# Designing a minibinder against a PaaI family thioesterase

The target is a PaaI family thioesterase from Actinomycetes, possibly one domain of a larger protein.

Target sequence: MQVTIPGHLFGQLPFYDVVDTGDTVVVDLQNREDLVNNRGALQGGLVATLIDVAGGRLAVKYAKAGAGAGTSDMSIHFLAPIVEGPARATATVVRAGRRLIVVAVDVVDLGRDRLAARATLSFAVMEPREPVQPTAAP

Starting minibinder, 66 residues: HSLSVTLSDDGVEVQASFDPDTRTLRVTPTYYEDDDVDFEARSDLLYSALALIFAFFDDNFFYDDS

This is the structural model for those sequences.
């Protein structure tokens, strides 16, 4: 089945890595005009994408060298709109198993100092496959 | 009422559902072939499912203004 993607590829938006240390990854996404819905709030699909990006970057740190980590489950509660931004996602480890890594991600609307979303994700540890994308195209 | 979407492409399937009453999103990607995972194709399909489901709900607007 062919899937139509909006004019922006969500995974290629300019996420800003704020912190990338040990057990924590923090990623920001700005509340740009072109990313908000008609109520001025950051589009929920982008919030979910931000959560996946932050969680995935954290989960990969717990995979063995050369292995990848792919999302196997995501559960998000949307608690408040993000109307000021930037949206700040903070990912922390809940449990790092050999083949399953569980992370928690909270998203705060920094402009309002308001918790906007709370999520739990699980990631399966998988053998890596060399990606076919702009950076590594054959 | 809730909306569920399922997208599939090249051995990857993503199911996503959003319940506007609880404002809860659940996403479950599934792989048909364990040995041949393409992380980029998986992420693209995941993000497409997110885009579709929230295009319908015009999300976050259900939360109370304050």
């Amino acid at each position: 089945m062919q899937v139509t993607i909006p004019g922006h590829l969500f995974g290629q938006l300019p996420f800003y890595d704020v912190v990338d240390t040990g057990d924590t990854v923090v990623v920001d996404l700005q509340n740009r005009e072109d990313l908000v819905n008609n109520r001025g709030a950051l589009q929920g699909g982008l919030v979910a994408t931000l959560i996946d990006v932050a969680g995935g970057r954290l989960a990969v740190k717990y995979a063995k060298a050369g292995a990848g980590a792919g999302t196997s489950d995501m559960s998000i509660h949307f608690l408040a709109p993000i109307v000021e931004g930037p949206a700040r996602a903070t990912a922390t480890v809940v449990r790092a198993g050999r083949r399953l890594i569980v992370v928690a991600v909270d998203v705060v609307d920094l402009g309002r100092d308001r918790l906007a979303a709370r999520a739990t994700l699980s990631f399966a540890v998988m053998e890596p496959r060399e990606p076919v994308q702009p950076t590594a195209a054959p | 009422h809730s909306l569920s979407v399922t997208l599939s492409d090249d051995g990857v399937e993503v199911q996503a559902s959003f319940d506007p009453d609880t404002r809860t999103l659940r996403v479950t990607p599934t792989y048909y072939e364990d040995d041949d995972v393409d992380f980029e194709a998986r992420s693209d399909l995941l993000y497409s499912a997110l885009a579709l489901i929230f295009a319908f709900f015009d999300d976050n607007f259900f939360y109370d203004d304050s």

The site includes a target strand running through T71 to F78 and a neighboring helical surface around F10, G44, G45, A48 and D52. The binder's third strand pairs with the target strand, and its helix lies against the helical surface. All structures and outcomes here are computed predictions, untested by experiment.

## Step 1: R42L

R42L, in the binder's helix, ranks about the same as the starting design. Arginine packs against target G70 and hydrogen-bonds to the T71 backbone, while leucine only grazes them, so these contacts seem dispensable. The mutation is not kept.

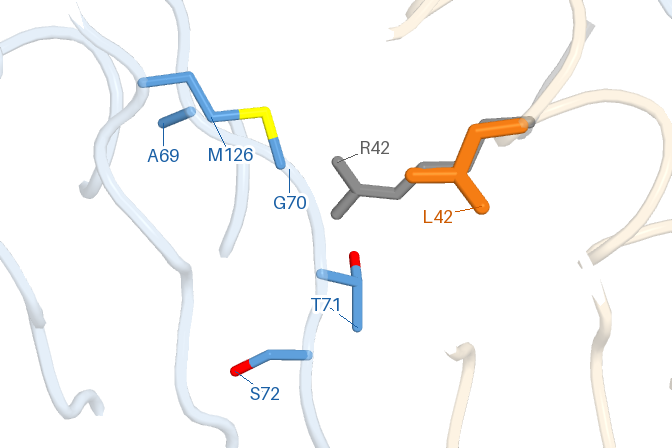
R42L near target G70, T71 and M126, with the old side chain gray, the new one orange and target residues blue. Throughout, dashed lines are the polar contacts of just the one model drawn; the text goes by what most predictions agree on, which may be fewer bonds.

## Step 2: P29V

With P29V, the design is predicted to bind far better. Both residues sit in the third strand against target T71 and S72, but valine adds a backbone hydrogen bond to S72, and binder Y31 gains packing on target G70. Proline has no backbone NH to donate, so replacing it probably lets the strand pairing extend. This becomes the best design so far.

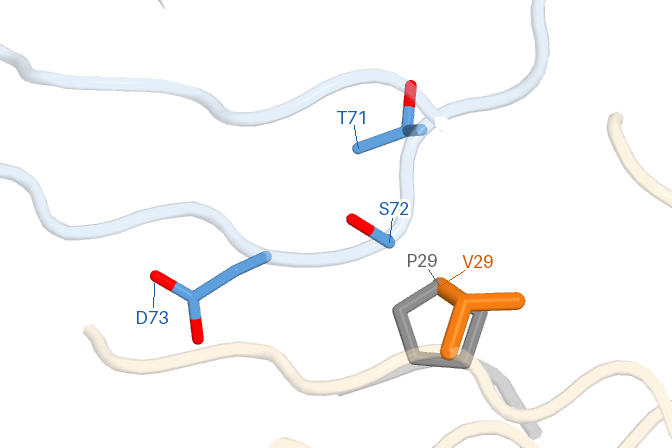
P29V beside target T71, S72 and D73.

## Step 3: A51I + F62P

A51I + F62P leaves predicted affinity essentially unchanged. In the helix, isoleucine keeps alanine's contact with target F10 and also reaches Q43, G45 and L46. In the final loop, proline rests on target R39, where phenylalanine only brushed target L42. The added contacts bring no net gain, and the pair is dropped.

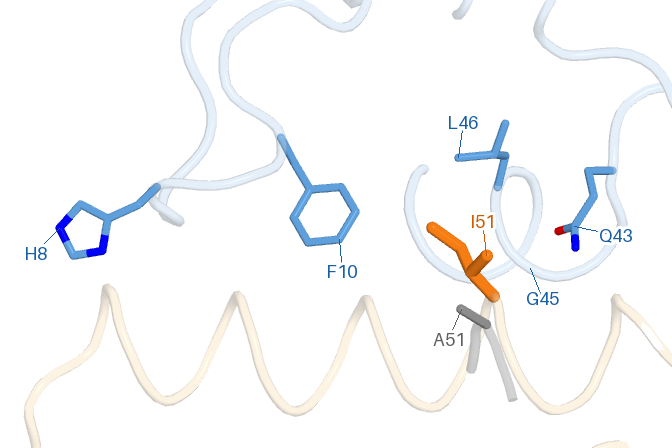
A51I near target F10, Q43, G45 and L46.

## Step 4: L25Q

L25Q is expected to reduce affinity sharply and is discarded. Leucine, in the third strand, packs against target I76 and pairs with its backbone. The variant has no reliable predicted placement, so its contacts are unknown. A polar amide plausibly suits this hydrophobic spot poorly.

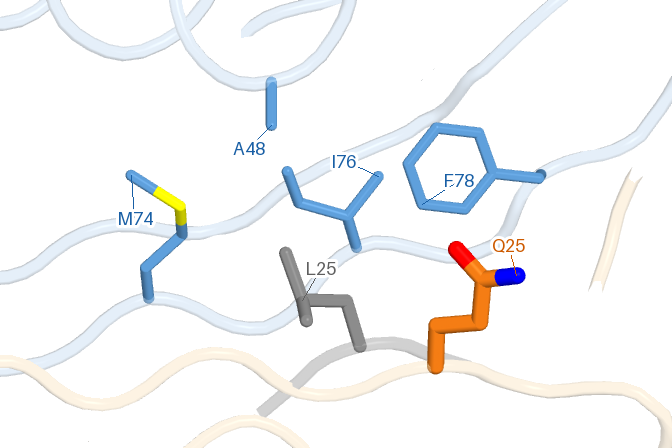
L25Q, overlaid on the earlier design's pose, near target M74, I76 and F78.

## Step 5: Y31T + F54Y

Y31T + F54Y ranks worse than the best design so far and is not kept. In the strand, Y31 lies against target G70, T71 and M126 and hydrogen-bonds to the T71 backbone; threonine makes no lasting contact. In the helix, position 54 trades target G44, G45 and F78 for F10, Q43 and L46. Either change could be costly, and this step cannot separate them.

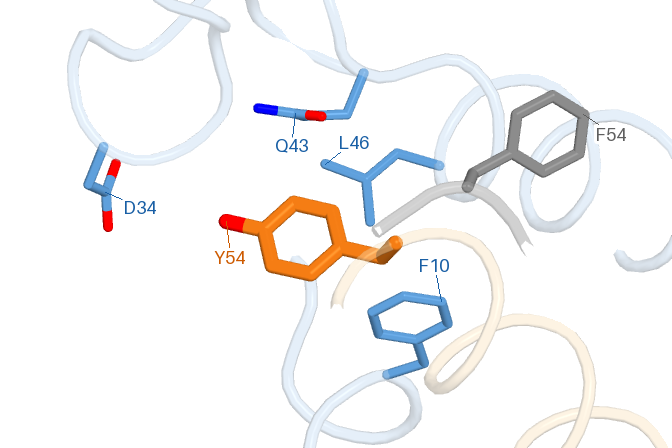
F54Y near target F10, Q43 and L46, with the old binder overlaid on the new pose.

## Step 6: D65E

D65E makes no appreciable difference to the ranking. Aspartate, in the binder's tail, has no stable target contact, and the longer glutamate only skims target L79, A80 and P81. The position looks peripheral, and D65 stays.

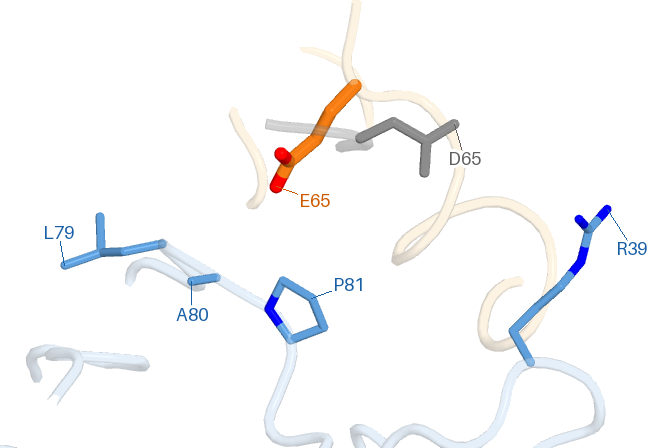
D65E near target L79, A80 and P81.

## Step 7: F54R

The F54R variant is expected to be a much weaker binder and is set aside. Arginine packs against and hydrogen-bonds to target Q43, giving up phenylalanine's contacts with G44, G45 and F78. Glycines leave a flat surface that a ring can cover, and a flexible, charged side chain is probably a poor substitute.

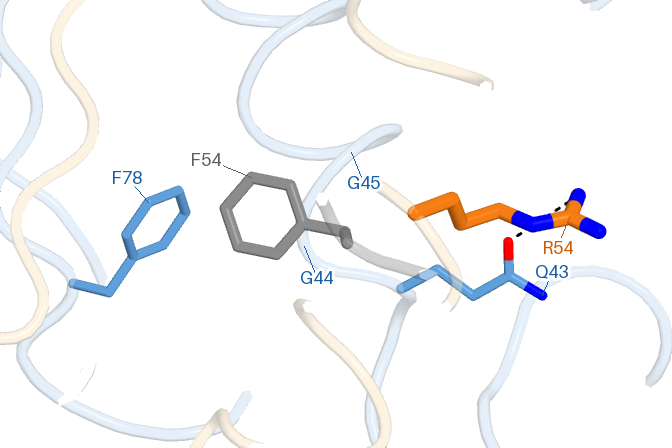
F54R near target Q43, G44, G45 and F78.

## Step 8: A55H

Predicted binding holds level with A55H. This helix alanine lies just within reach of target Q43, and histidine finds no consistent partner, so there seems little to gain or lose. A55 is retained.

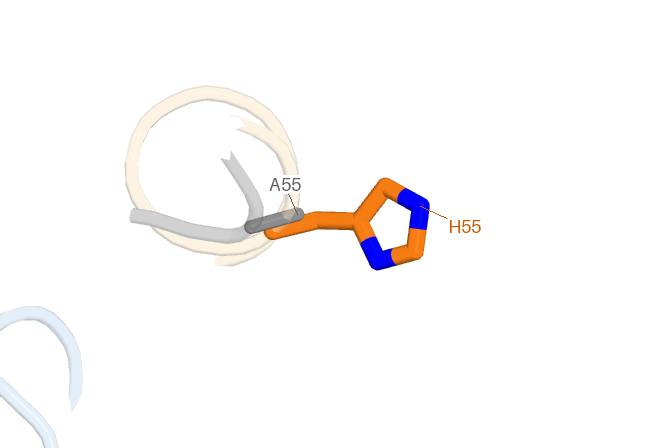
A55H, with no target residue close enough to draw.

## Step 9: E40D

E40D ranks on a par with the best design so far. Shortening this helix side chain loosens its packing on target P6, while binder Y63 gains contact with target R39. The P6 contact appears minor, and the mutation is not adopted.

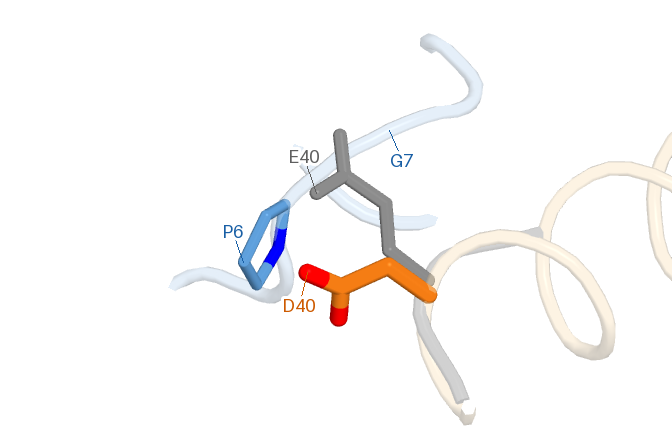
E40D near target P6 and G7.

## Step 10: L25H

L25H is predicted to bind far worse. As with glutamine, no dependable placement emerges, leaving nothing to compare with leucine's packing and backbone pairing at target I76. Both replacements are polar, which suggests that this strand position needs a nonpolar side chain. L25 stays.

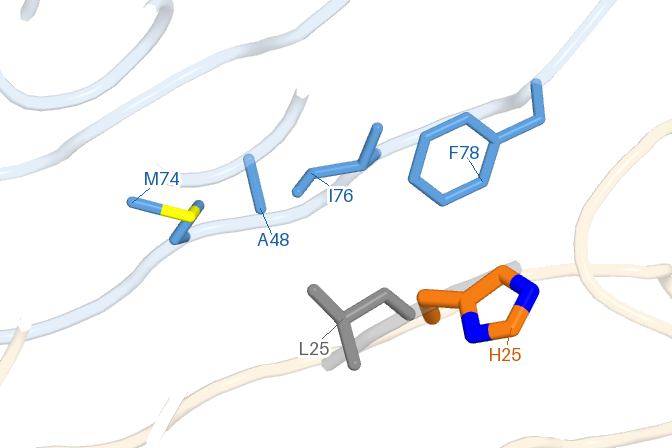
L25H near target M74, I76 and F78.

## Step 11: F54A

F54A is expected to reduce affinity and is dropped. Of the target patch formed by G44, G45 and F78, alanine only brushes G45. A new salt bridge from binder D36 to target R129 does not make up the difference. Being nonpolar is apparently insufficient here without the bulk to cover the patch.

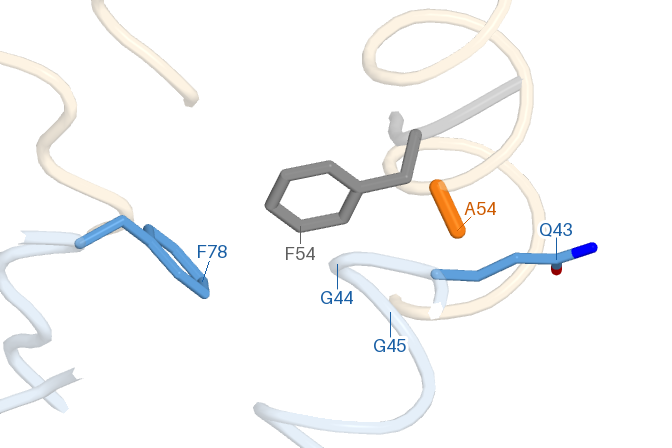
F54A near target G44, G45 and F78.

## Step 12: R26H + D44M

R26H + D44M has no clear effect on predicted affinity. In the strand, histidine preserves arginine's hydrogen bond to target S75. In the helix, methionine leans on target F10 where aspartate met H8, while binder A51 loses its F10 contact. One contact may simply replace another, and neither mutation is kept.

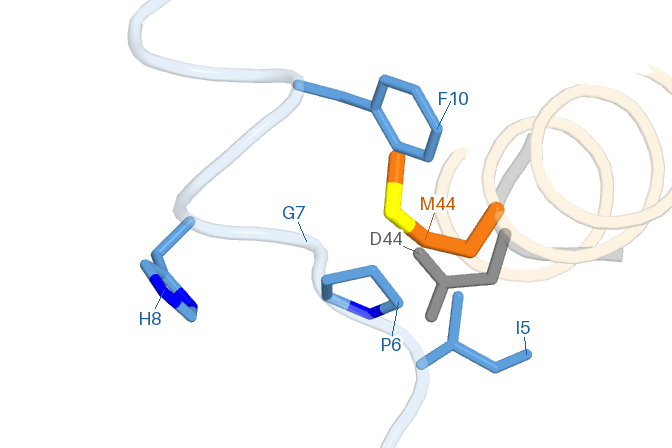
D44M near target H8 and F10.

## Step 13: D44N + F62G

For D44N + F62G, the ranking again stays level. Asparagine packs against target G7 and hydrogen-bonds to the backbone of H8, the residue aspartate rested on. Loop position 62 exchanges a faint contact with target L42 for one with P81. Both positions seem tolerant, and the pair is not carried forward.

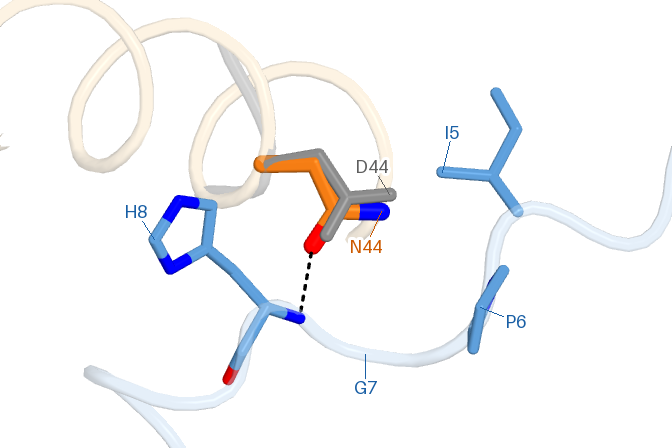
D44N near target G7 and H8.

## Step 14: F54Y

On its own, F54Y is predicted to bind worse. Tyrosine packs against and hydrogen-bonds to target Q43 in place of G44, G45 and F78. Like arginine and alanine, it gives up that patch, perhaps because its hydroxyl fits poorly there. This mutation could account for the decline in step 5, leaving the cost of Y31T uncertain. F54 stays.

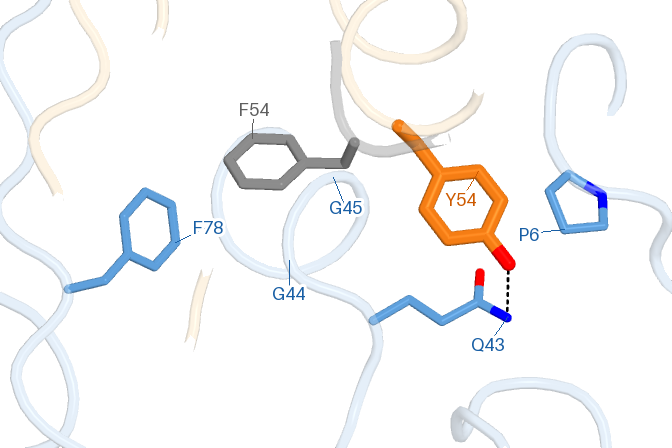
F54Y near target Q43, G44, G45 and F78.

## Step 15: D34R + Y63H

D34R + Y63H is expected to enhance affinity. Both positions are in binder loops. Aspartate only grazes target M126, whereas arginine hydrogen-bonds to the V125 backbone, although it also brings its positive charge near target R99. Histidine packs on target R39, where tyrosine lay against A80 and P81. The new hydrogen bond may help, but neither mutation is tested alone. Both join P29V in the best design so far.

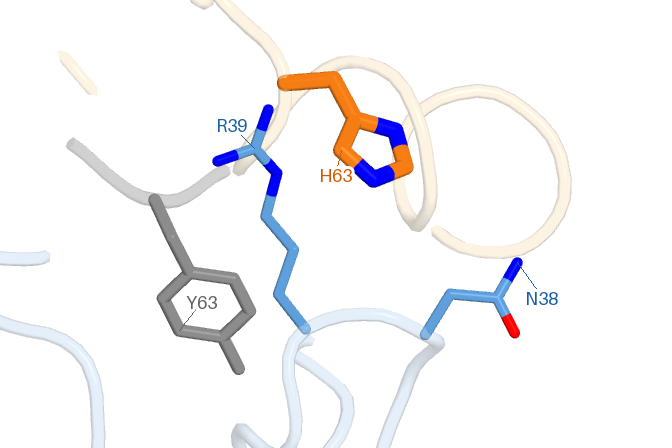
Y63H near target N38 and R39, with the old binder overlaid on the new pose.

## Step 16: S43V

S43V ranks worse and is not kept. Neither serine nor valine at this helix position makes a persistent target contact. Elsewhere, binder A51 loses target F10, while binder L46 and F61 gain target D52 and G44, respectively. These shifts do not clearly explain the result.

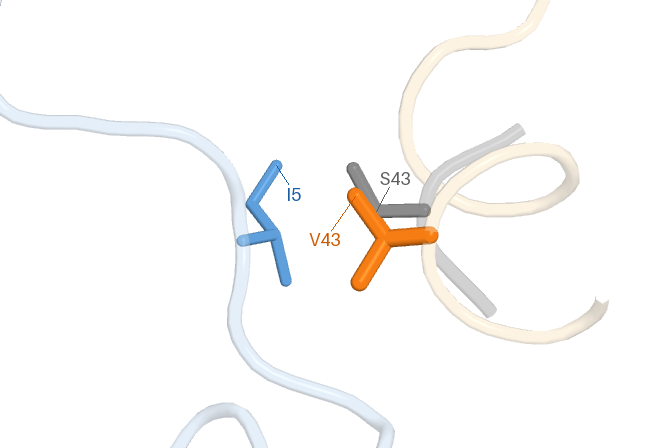
S43V near target I5.

## The final design

The best design overall carries P29V + D34R + Y63H. It ranks far better than the start, and its interface is predicted with confidence.

Final sequence: HSLSVTLSDDGVEVQASFDPDTRTLRVTVTYYERDDVDFEARSDLLYSALALIFAFFDDNFFHDDS

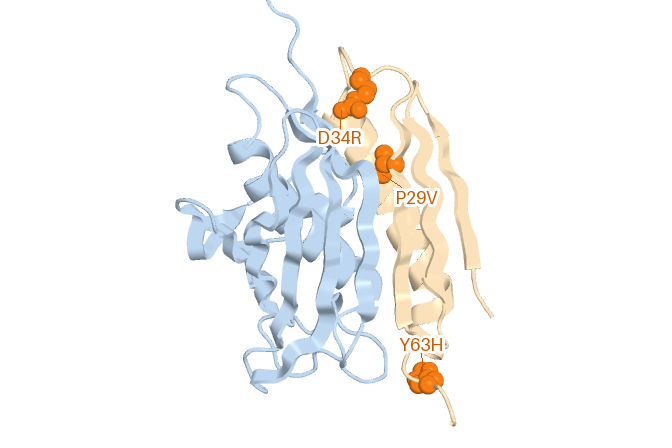
The final complex, with the target pale blue, the binder pale orange and the mutated side chains as orange spheres.

## What this target wants from a binder

The predictions favor a continuous paired strand, with binder R23, L25, V27 and V29 bonding to the backbones of target F78, I76, M74 and S72. Position 29 does much better with valine than proline, probably because its NH is free. Position 25 favors hydrophobic leucine, and polar glutamine and histidine are best avoided.

In the helix, the predictions favor a large nonpolar ring at position 54, over target G44, G45 and F78. Phenylalanine outranks the smaller, hydroxylated and charged alternatives tried. Serine is preferred to valine at 43, for unclear reasons.

Other binder aromatics also line the modelled interface: Y31 and F39 on target G70 and M126, and Y47 on target F10 and D52, though none is mutated alone. R34 and H63 are favored as a pair. The mutations tried at binder positions 26, 40, 42, 44, 51, 55, 62 and 65, some only in pairs, leave predicted binding about the same, so extra contacts alone are a poor guide to improvement.